Mutating a minibinder against a Micromonospora ATPase

The target was an ATPase from Micromonospora, or possibly one domain of it: MGFPDRIERTVRIARPVDDVWAAITSAEGLGTWFGQRAEVDLRVGGIATVAWDSGERSQLRIERLEPKTIFGYTWPVHGLPADDPRRTYVEFTLNPDGDGTSLTVVETGFAQLGPDEHDVAFAGNTRGWASELDELVAYLHD

The starting design was a 67-residue minibinder: MSKEELYEAEMKKRAKKVVKAFKGEPPKDAEEQLHIIAYLAQINFPELSFKQRSDLVAVVKEMLAAQ

A model of the two together, with the target as the first chain:
């Protein structure tokens, strides 16, 4: 068996799909719950740039965009050198769930990494998504 | 000690460990230095969230700048 390729996490958010969609696709949302500043060109092939006060930045290339349903992008593997071309694919899927939303994040592509890089990136992003989804829920709380 | 002071103290402790993990002199190029800091932070403290790791990276940057 190979190294795990896939992270998946689902949360229920007590907010309508439109609110959740805006939070995950807007510069205001991505620059608050996910990073500290963001710019978003919301179209397939567009770039969302997310930045932190540390000076860290991540460029998300939007690969899939089905309004209010699917938001998918590739981004650099966290912790690799700036010139490393390897990227993973992240996909958010939104489904209405009563008066709230079921949000699933999936990240794939970790199997392309060597053993040492995989151990760090996969474990880090597994814990990272758990923490980031808690931040998203907090951001959306009134 | 407040929760904020405890958090900052823990981050400084972690940052010292990251600084010690450098092999040789840190690179002069700021972007290259930042990536190595982020990598060392991740391998030494894989349990941190993205925000916590960003905070740690910032503290390490400050320590390296202060020499």
């Amino acid at each position: 068996m190979g190294f795990p390729d896939r992270i998946e996490r689902t949360v229920r958010i007590a907010r309508p799909v439109d609110d959740v969609w805006a939070a995950i696709t807007s510069a205001e949302g991505l620059g608050t719950w996910f990073g500290q500043r963001a710019e978003v060109d919301l179209r397939v092939g567009g770039i969302a740039t997310v930045a932190w006060d540390s000076g860290e930045r991540s460029q998300l290339r939007i690969e899939r965009l089905e309004p209010k349903t699917i938001f998918g992008y590739t981004w650099p593997v966290h912790g690799l050198p700036a010139d490393d071309p390897r990227r993973t694919y992240v996909e958010f899927t939104l489904n209405p769930d009563g008066d709230g939303t079921s949000l699933t994040v999936v990240e794939t592509g970790f199997a392309q990494l060597g053993p040492d890089e995989h151990d760090v990136a996969f474990a880090g992003n597994t814990r990272g998504w758990a923490s980031e989804l808690d931040e998203l829920v907090a951001y959306l709380h009134d | 000690m407040s929760k904020e002071e405890l958090y900052e103290a823990e981050m400084k402790k972690r940052a010292k460990k990251v600084v010690k993990a450098f092999k040789g002199e840190p690179p002069k190029d700021a972007e290259e230095q930042l990536h190595i800091i982020a990598y060392l932070a991740q391998i030494n403290f894989p349990e941190l969230s993205f925000k916590q790791r960003s905070d740690l990276v910032a503290v390490v940057k400050e320590m390296l700048a202060a020499q």

Every structure and every effect on binding here was computed, not measured, with outcomes reflecting how a prediction judged the interface.

Trial 1. Q42F+F50M came out far ahead of the starting design in the prediction and became the incumbent. The start had no reliable placement on the target, but this variant did. F42, in the binder's second helix, packed against target H78, V120 and G124. M50, in the third helix, lay against target W52, H78 and E132, with a backbone hydrogen bond to E132. A flat, nonpolar ring may suit the surface around a valine and a glycine, while flexible methionine may fit between aromatic neighbours. The mutations arrived together, so neither earned the credit alone.

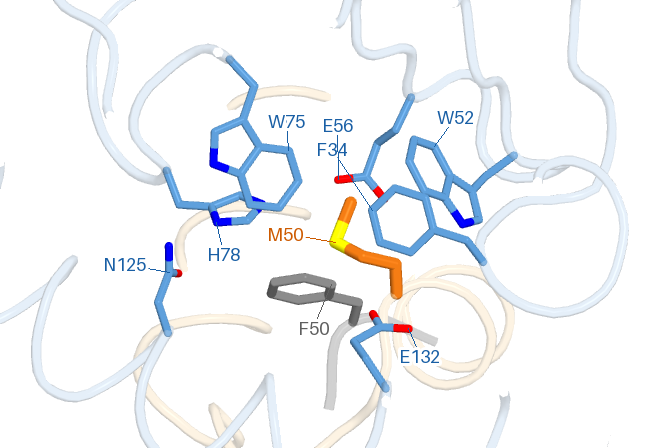
Binder mutation F50M, with the old side chain in gray, the new one in orange and target residues, including F34, W52, H78 and E132, in blue. Dashes in these pictures mark polar contacts in a single prediction; the text goes by what most predictions agree on, which may be fewer bonds.

Trial 2. G24K+P26K ranked far worse than the incumbent and was dropped. Neither of these binder loop positions had made steady contact with the target, yet the variant could no longer be placed with confidence. The contacts did not explain this, although replacing a flexible glycine and a rigid proline could have changed the loop's shape.

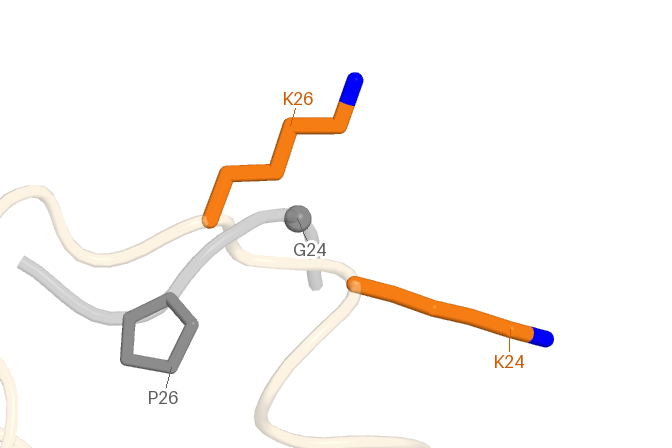
G24K+P26K laid onto the earlier design's pose, with no target residue near enough to draw.

Trial 3. With L34K+S49Q, the design fell far behind in the prediction. Binder L34, in the second helix, had rested on target S54, G55 and E56, while binder S49, in a loop, had touched target S131 and hydrogen-bonded to E135. The variant had no clear binding position. Lysine may have been a poor substitute for leucine's nonpolar packing, or glutamine too long to reproduce serine's hydrogen bond.

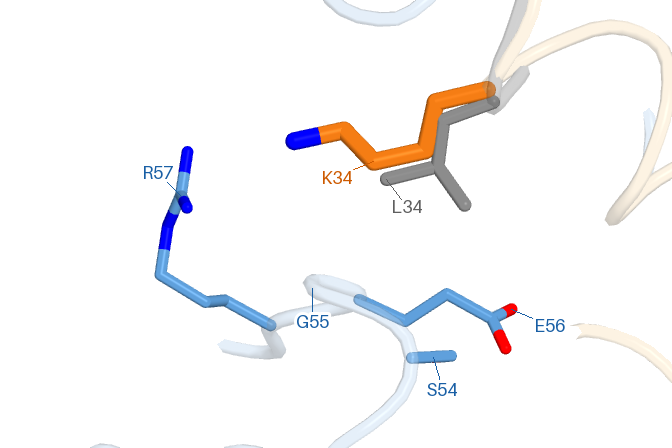
L34K laid onto the earlier design's pose, beside target S54, G55, E56 and R57.

Trial 4. F42H+S54Q ranked much worse, and the incumbent stayed. Histidine put a smaller, more polar ring where F42 had met target H78, V120 and G124. The binder's S54, in the third helix, had packed against target W52 and hydrogen-bonded to the backbone of the target's own S54, a close fit that glutamine might not match. Either change could explain why the modelled arrangement became uncertain.

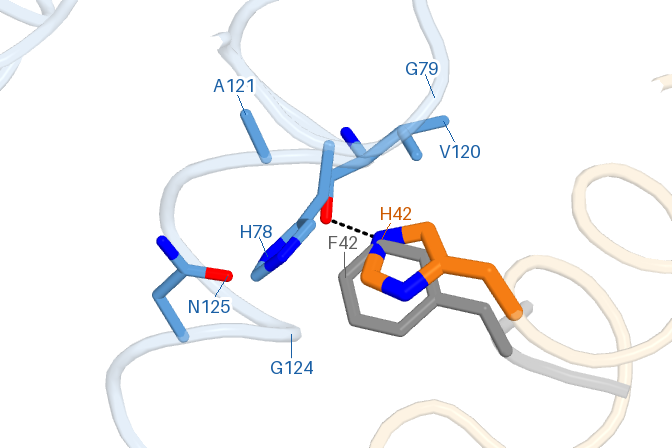
F42H among target residues including H78, V120 and G124.

Trial 5. The prediction put L34A+F42Y far behind the incumbent. Alanine removed most of the binder side chain that had leaned on target S54 through E56. Tyrosine kept the ring at binder position 42 but added a hydroxyl, which can be costly to bury without a partner. No convincing complex emerged, though the paired change left it open whether tyrosine alone would have been tolerated.

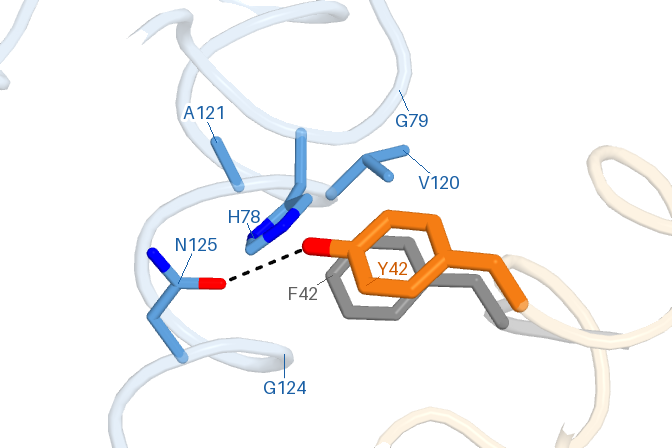
F42Y beside target H78, G79, V120, A121, G124 and N125.

Trial 6. E31I+L34K ranked far worse and was not kept. Binder E31, in the second helix, had only grazed target R57, and isoleucine removed any charge attraction between them. Lysine again replaced the leucine lying against target S54, G55 and E56. Both L34K variants lacked a dependable placement, which cast suspicion on that mutation without isolating it.

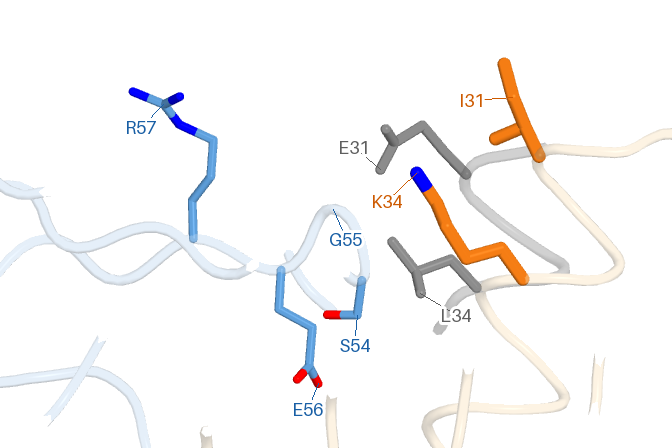
E31I+L34K with the target stretch from S54 to R57.

Trial 7. K51L+Q52I, in the binder's third helix, came out behind by a wide margin in the prediction. K51 had hydrogen-bonded to the backbone of target T32, packed along target F34 and G35, and formed a salt bridge with target E135, which binder Q52 only brushed. Leucine can mimic lysine's hydrocarbon stem but not its charged tip, a plausible reason why the variant found no well-defined position.

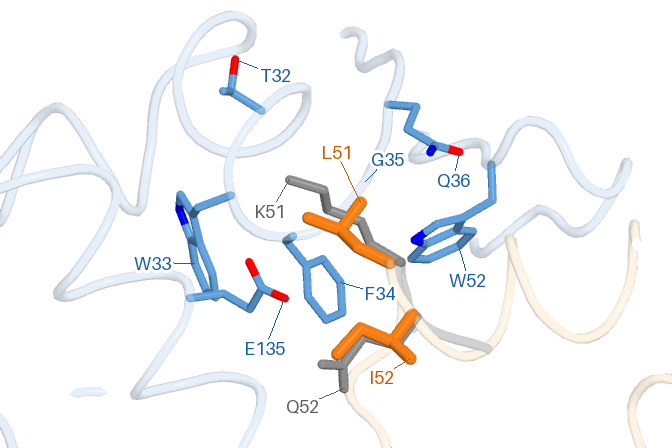
K51L+Q52I overlaid on the earlier design's pose, near target T32, F34, G35 and E135.

Trial 8. L34T+F42I left the design ranking much worse than the incumbent. Both new side chains branch close to the backbone, and threonine in particular suits a helix less well than leucine. They may also have covered less of the target, around S54 through E56 for the first and H78, V120 and G124 for the second. The binder's placement became doubtful.

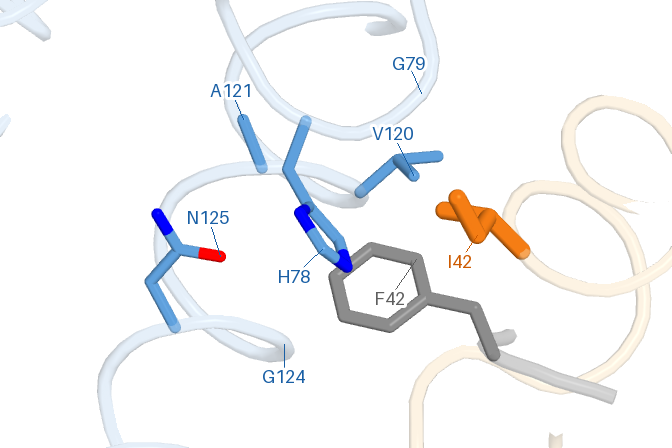
F42I and nearby target residues, including H78, V120 and G124.

Trial 9. A38G+S49E trailed far behind in the prediction. Binder A38 had touched target E56, and glycine removed its methyl group while probably loosening the second helix. Glutamate at binder position 49 put a negative charge where serine had hydrogen-bonded to the target's acidic E135. Repulsion, a less stable helix or both could account for the lack of a settled complex.

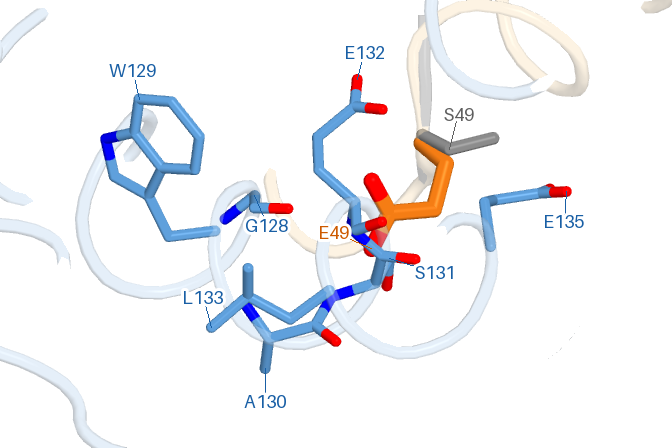
S49E laid onto the earlier design's pose, near target S131, E132 and E135.

Trial 10. M50V+R53G ranked far worse, leaving the incumbent in place. Valine probably could not reach as far as binder M50 had toward target W52, H78 and E132. Glycine removed the side chain behind binder R53's salt bridge with target E56. Both replacements also favor helices less than the originals, and the variant could not be positioned reliably.

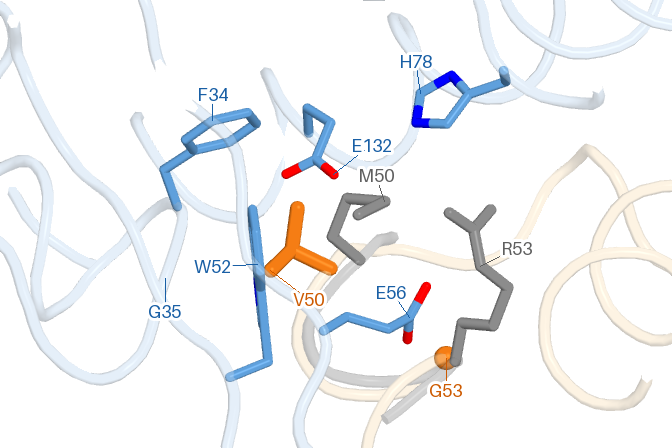
M50V+R53G overlaid on the earlier design's pose, with target residues including W52, E56, H78 and E132.

Trial 11. After P46T+K61Q, the design came out a long way behind in the prediction. Binder P46, in the loop between the second and third helices, had sat against target G124 and R127, whereas K61, in the third helix, had made only glancing contact with target S54. Proline may have held the loop in a suitable shape, but the uncertain placement could not be pinned on one mutation.

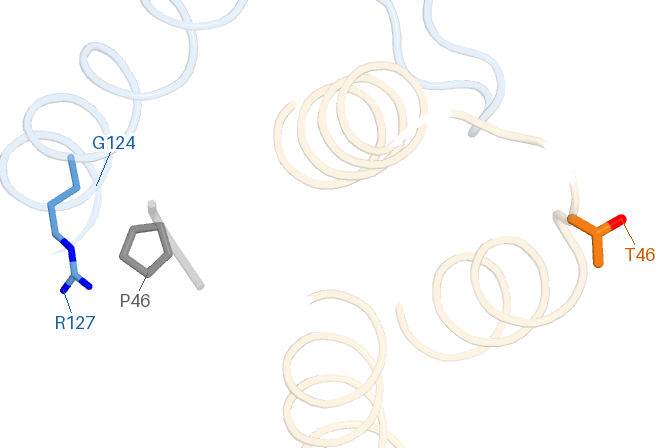
P46T laid onto the earlier design's pose, next to target G124 and R127.

Trial 12. L48N+M50V ranked much worse and was set aside. Binder loop residue L48 had hardly reached target S131, though a polar asparagine might have disturbed the binder's own packing. Valine again shortened the side chain facing target W52, H78 and E132, and again no trustworthy arrangement appeared. That fitted a need for methionine's reach without proving it.

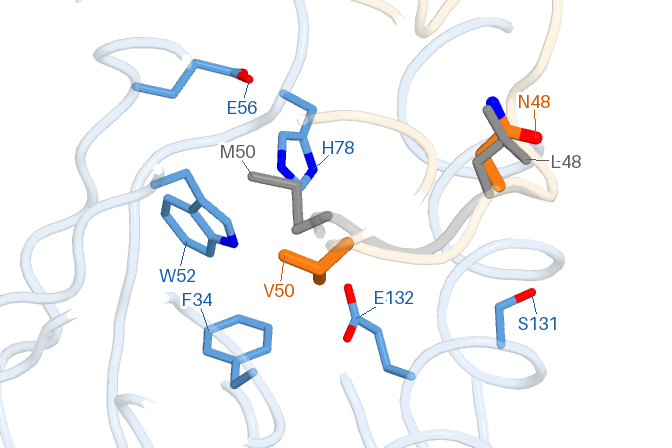
L48N+M50V overlaid on the earlier design's pose, near target W52, H78, S131 and E132.

Trial 13. F42V+S49E landed far behind the incumbent in the prediction. Valine offered much less surface than phenylalanine to target H78, V120 and G124, and glutamate again risked repelling target E135. As with histidine, tyrosine and isoleucine at binder position 42, the complex was left poorly defined, although each had come with a second mutation.

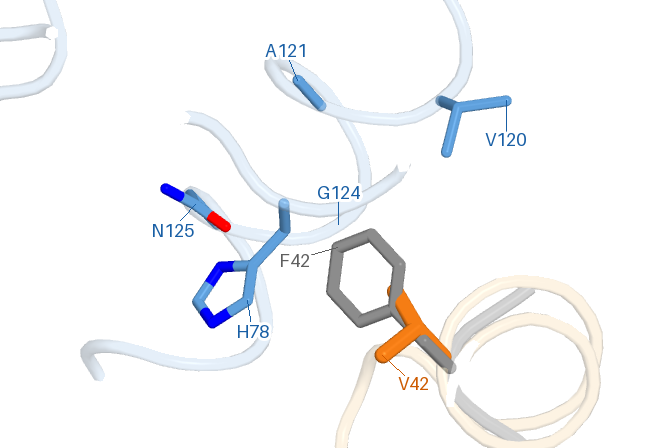
F42V laid onto the earlier design's pose, beside target H78, V120 and G124.

Trial 14. P46F+E47Y ranked worse by a large margin. In the binder's loop, E47 had formed a salt bridge with target R127 and a backbone hydrogen bond to target S131, while P46 had nestled against target G124 and R127. Two bulky aromatics took away both the charge and the backbone constraint, which may be why the variant had no clear seat on the target.

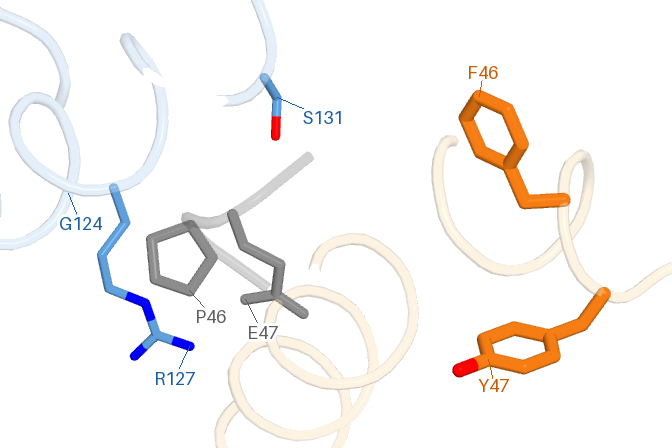
P46F+E47Y overlaid on the earlier design's pose, with target G124, R127 and S131.

Trial 15. The prediction placed E31R+E47T far behind, so the incumbent held. Threonine could not keep binder E47's salt bridge with target R127, and arginine at binder position 31 brought a positive charge near target R57. Lost attraction or new repulsion could have produced the unreliable placement.

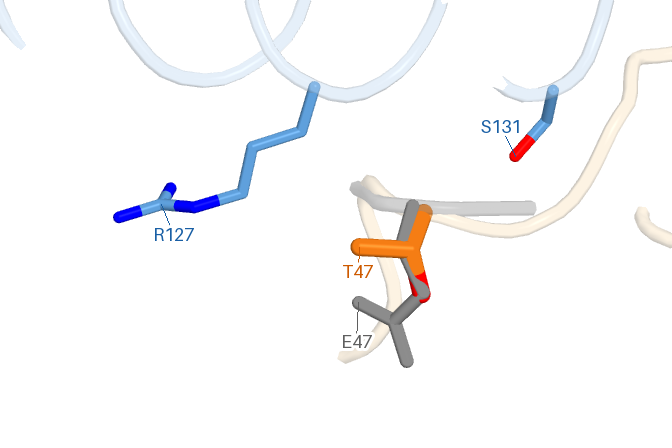
E47T beside target R127 and S131.

Trial 16. E47I+M50W ranked far worse than the incumbent. Isoleucine had no charge to offer target R127, and tryptophan put a large, rigid ring system where methionine had fitted against target W52, H78 and E132. How this variant would sit was unclear. Together with the valine variants, it suggested that binder position 50 suited a long, slender side chain, though the loss of E47 might have been enough by itself.

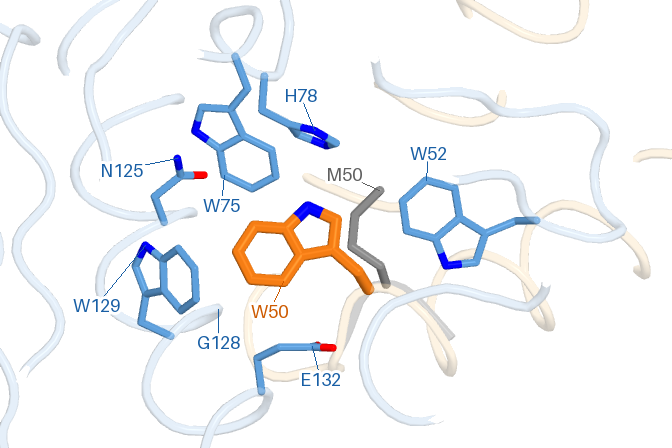
M50W among target residues including W52, W75, H78, W129 and E132.

Trial 17. E25Y+A58I came out far ahead in the prediction and became the incumbent, carrying Q42F+F50M with it. Binder loop position 25 made no steady target contact before or after. In the third helix, A58 had made none either, but I58 packed against target D53 and S54, and binder M50 gained a contact with target F34. The larger side chain plausibly extended the interface onto that target loop, although an indirect contribution from E25Y could not be excluded.

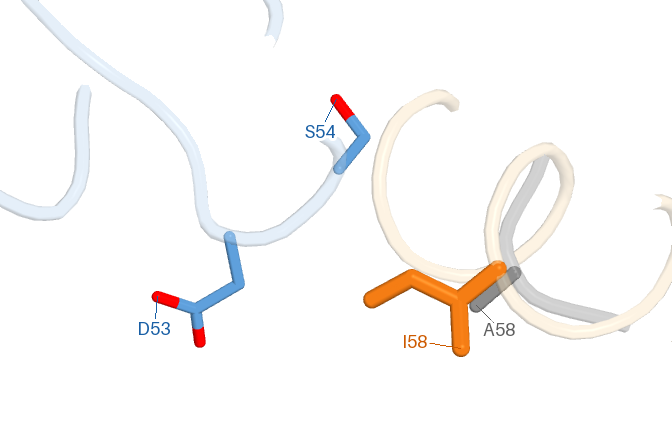
A58I next to target D53 and S54.

Trial 18. E8K+G24K ranked about level with the new incumbent and was not adopted. Binder position 8, in the first helix, and loop position 24 had no lasting contact with the target in either form. The tolerance of G24K here pointed toward P26K as the trouble in trial 2, though the surrounding sequence had changed since then.

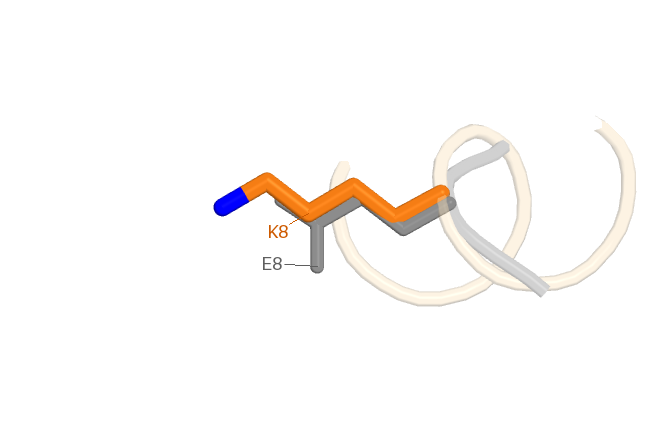
E8K, with no target residue close enough to be shown.

The best design overall came from trial 17 and carried E25Y+Q42F+F50M+A58I. It ranked far better than the start, and its interface was predicted with confidence.

Its sequence was: MSKEELYEAEMKKRAKKVVKAFKGYPPKDAEEQLHIIAYLAFINFPELSMKQRSDLVIVVKEMLAAQ

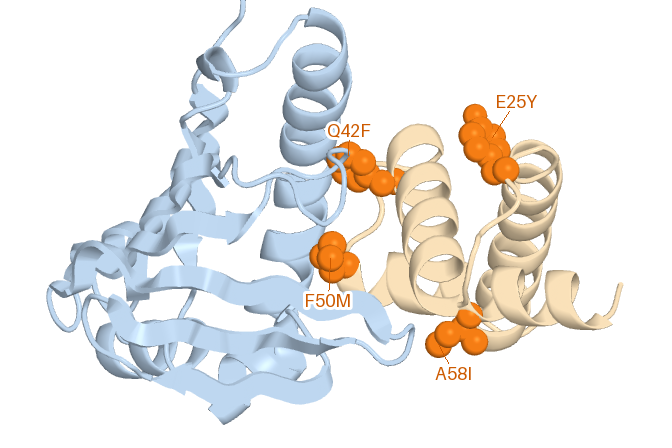
The whole final complex, with the target in pale blue, the binder in pale orange and the side chains that differ from the start as orange spheres.

Against this target, the predictions favored an interface built from the binder's second and third helices and the loop between them. The preferred nonpolar anchors were a phenylalanine at 42 against target H78, V120 and G124, and a long, flexible methionine at 50 against target F34, W52 and E132. Aliphatic side chains at binder L34, A38, V57 and I58 covered the target stretch from D53 to E56. Binder H35, Y39 and I43 added packing at target P81 and A82, G79, and V120, respectively.

Around that core, the predictions favored complementary charges: an acid at binder 47 for target R127, and bases at binder 51 and 53 for target E135 and E56. Small serines at binder 49 and 54 supplied hydrogen bonds to target E135 and the backbone of target S54, which binder K61 also reached in the final model. Proline at binder 46 kept the loop against target G124 and R127, with a backbone hydrogen bond to target G128.

The predictions disfavored variants that removed those salt bridges, put an acid or a longer side chain at binder 49, made 34 small or polar, replaced F42, P46 or M50, or introduced glycine into the contacting helices. Even a loop residue without target contacts, such as binder P26, may have mattered. Because every trial changed two residues, these preferences for single positions remained inferences.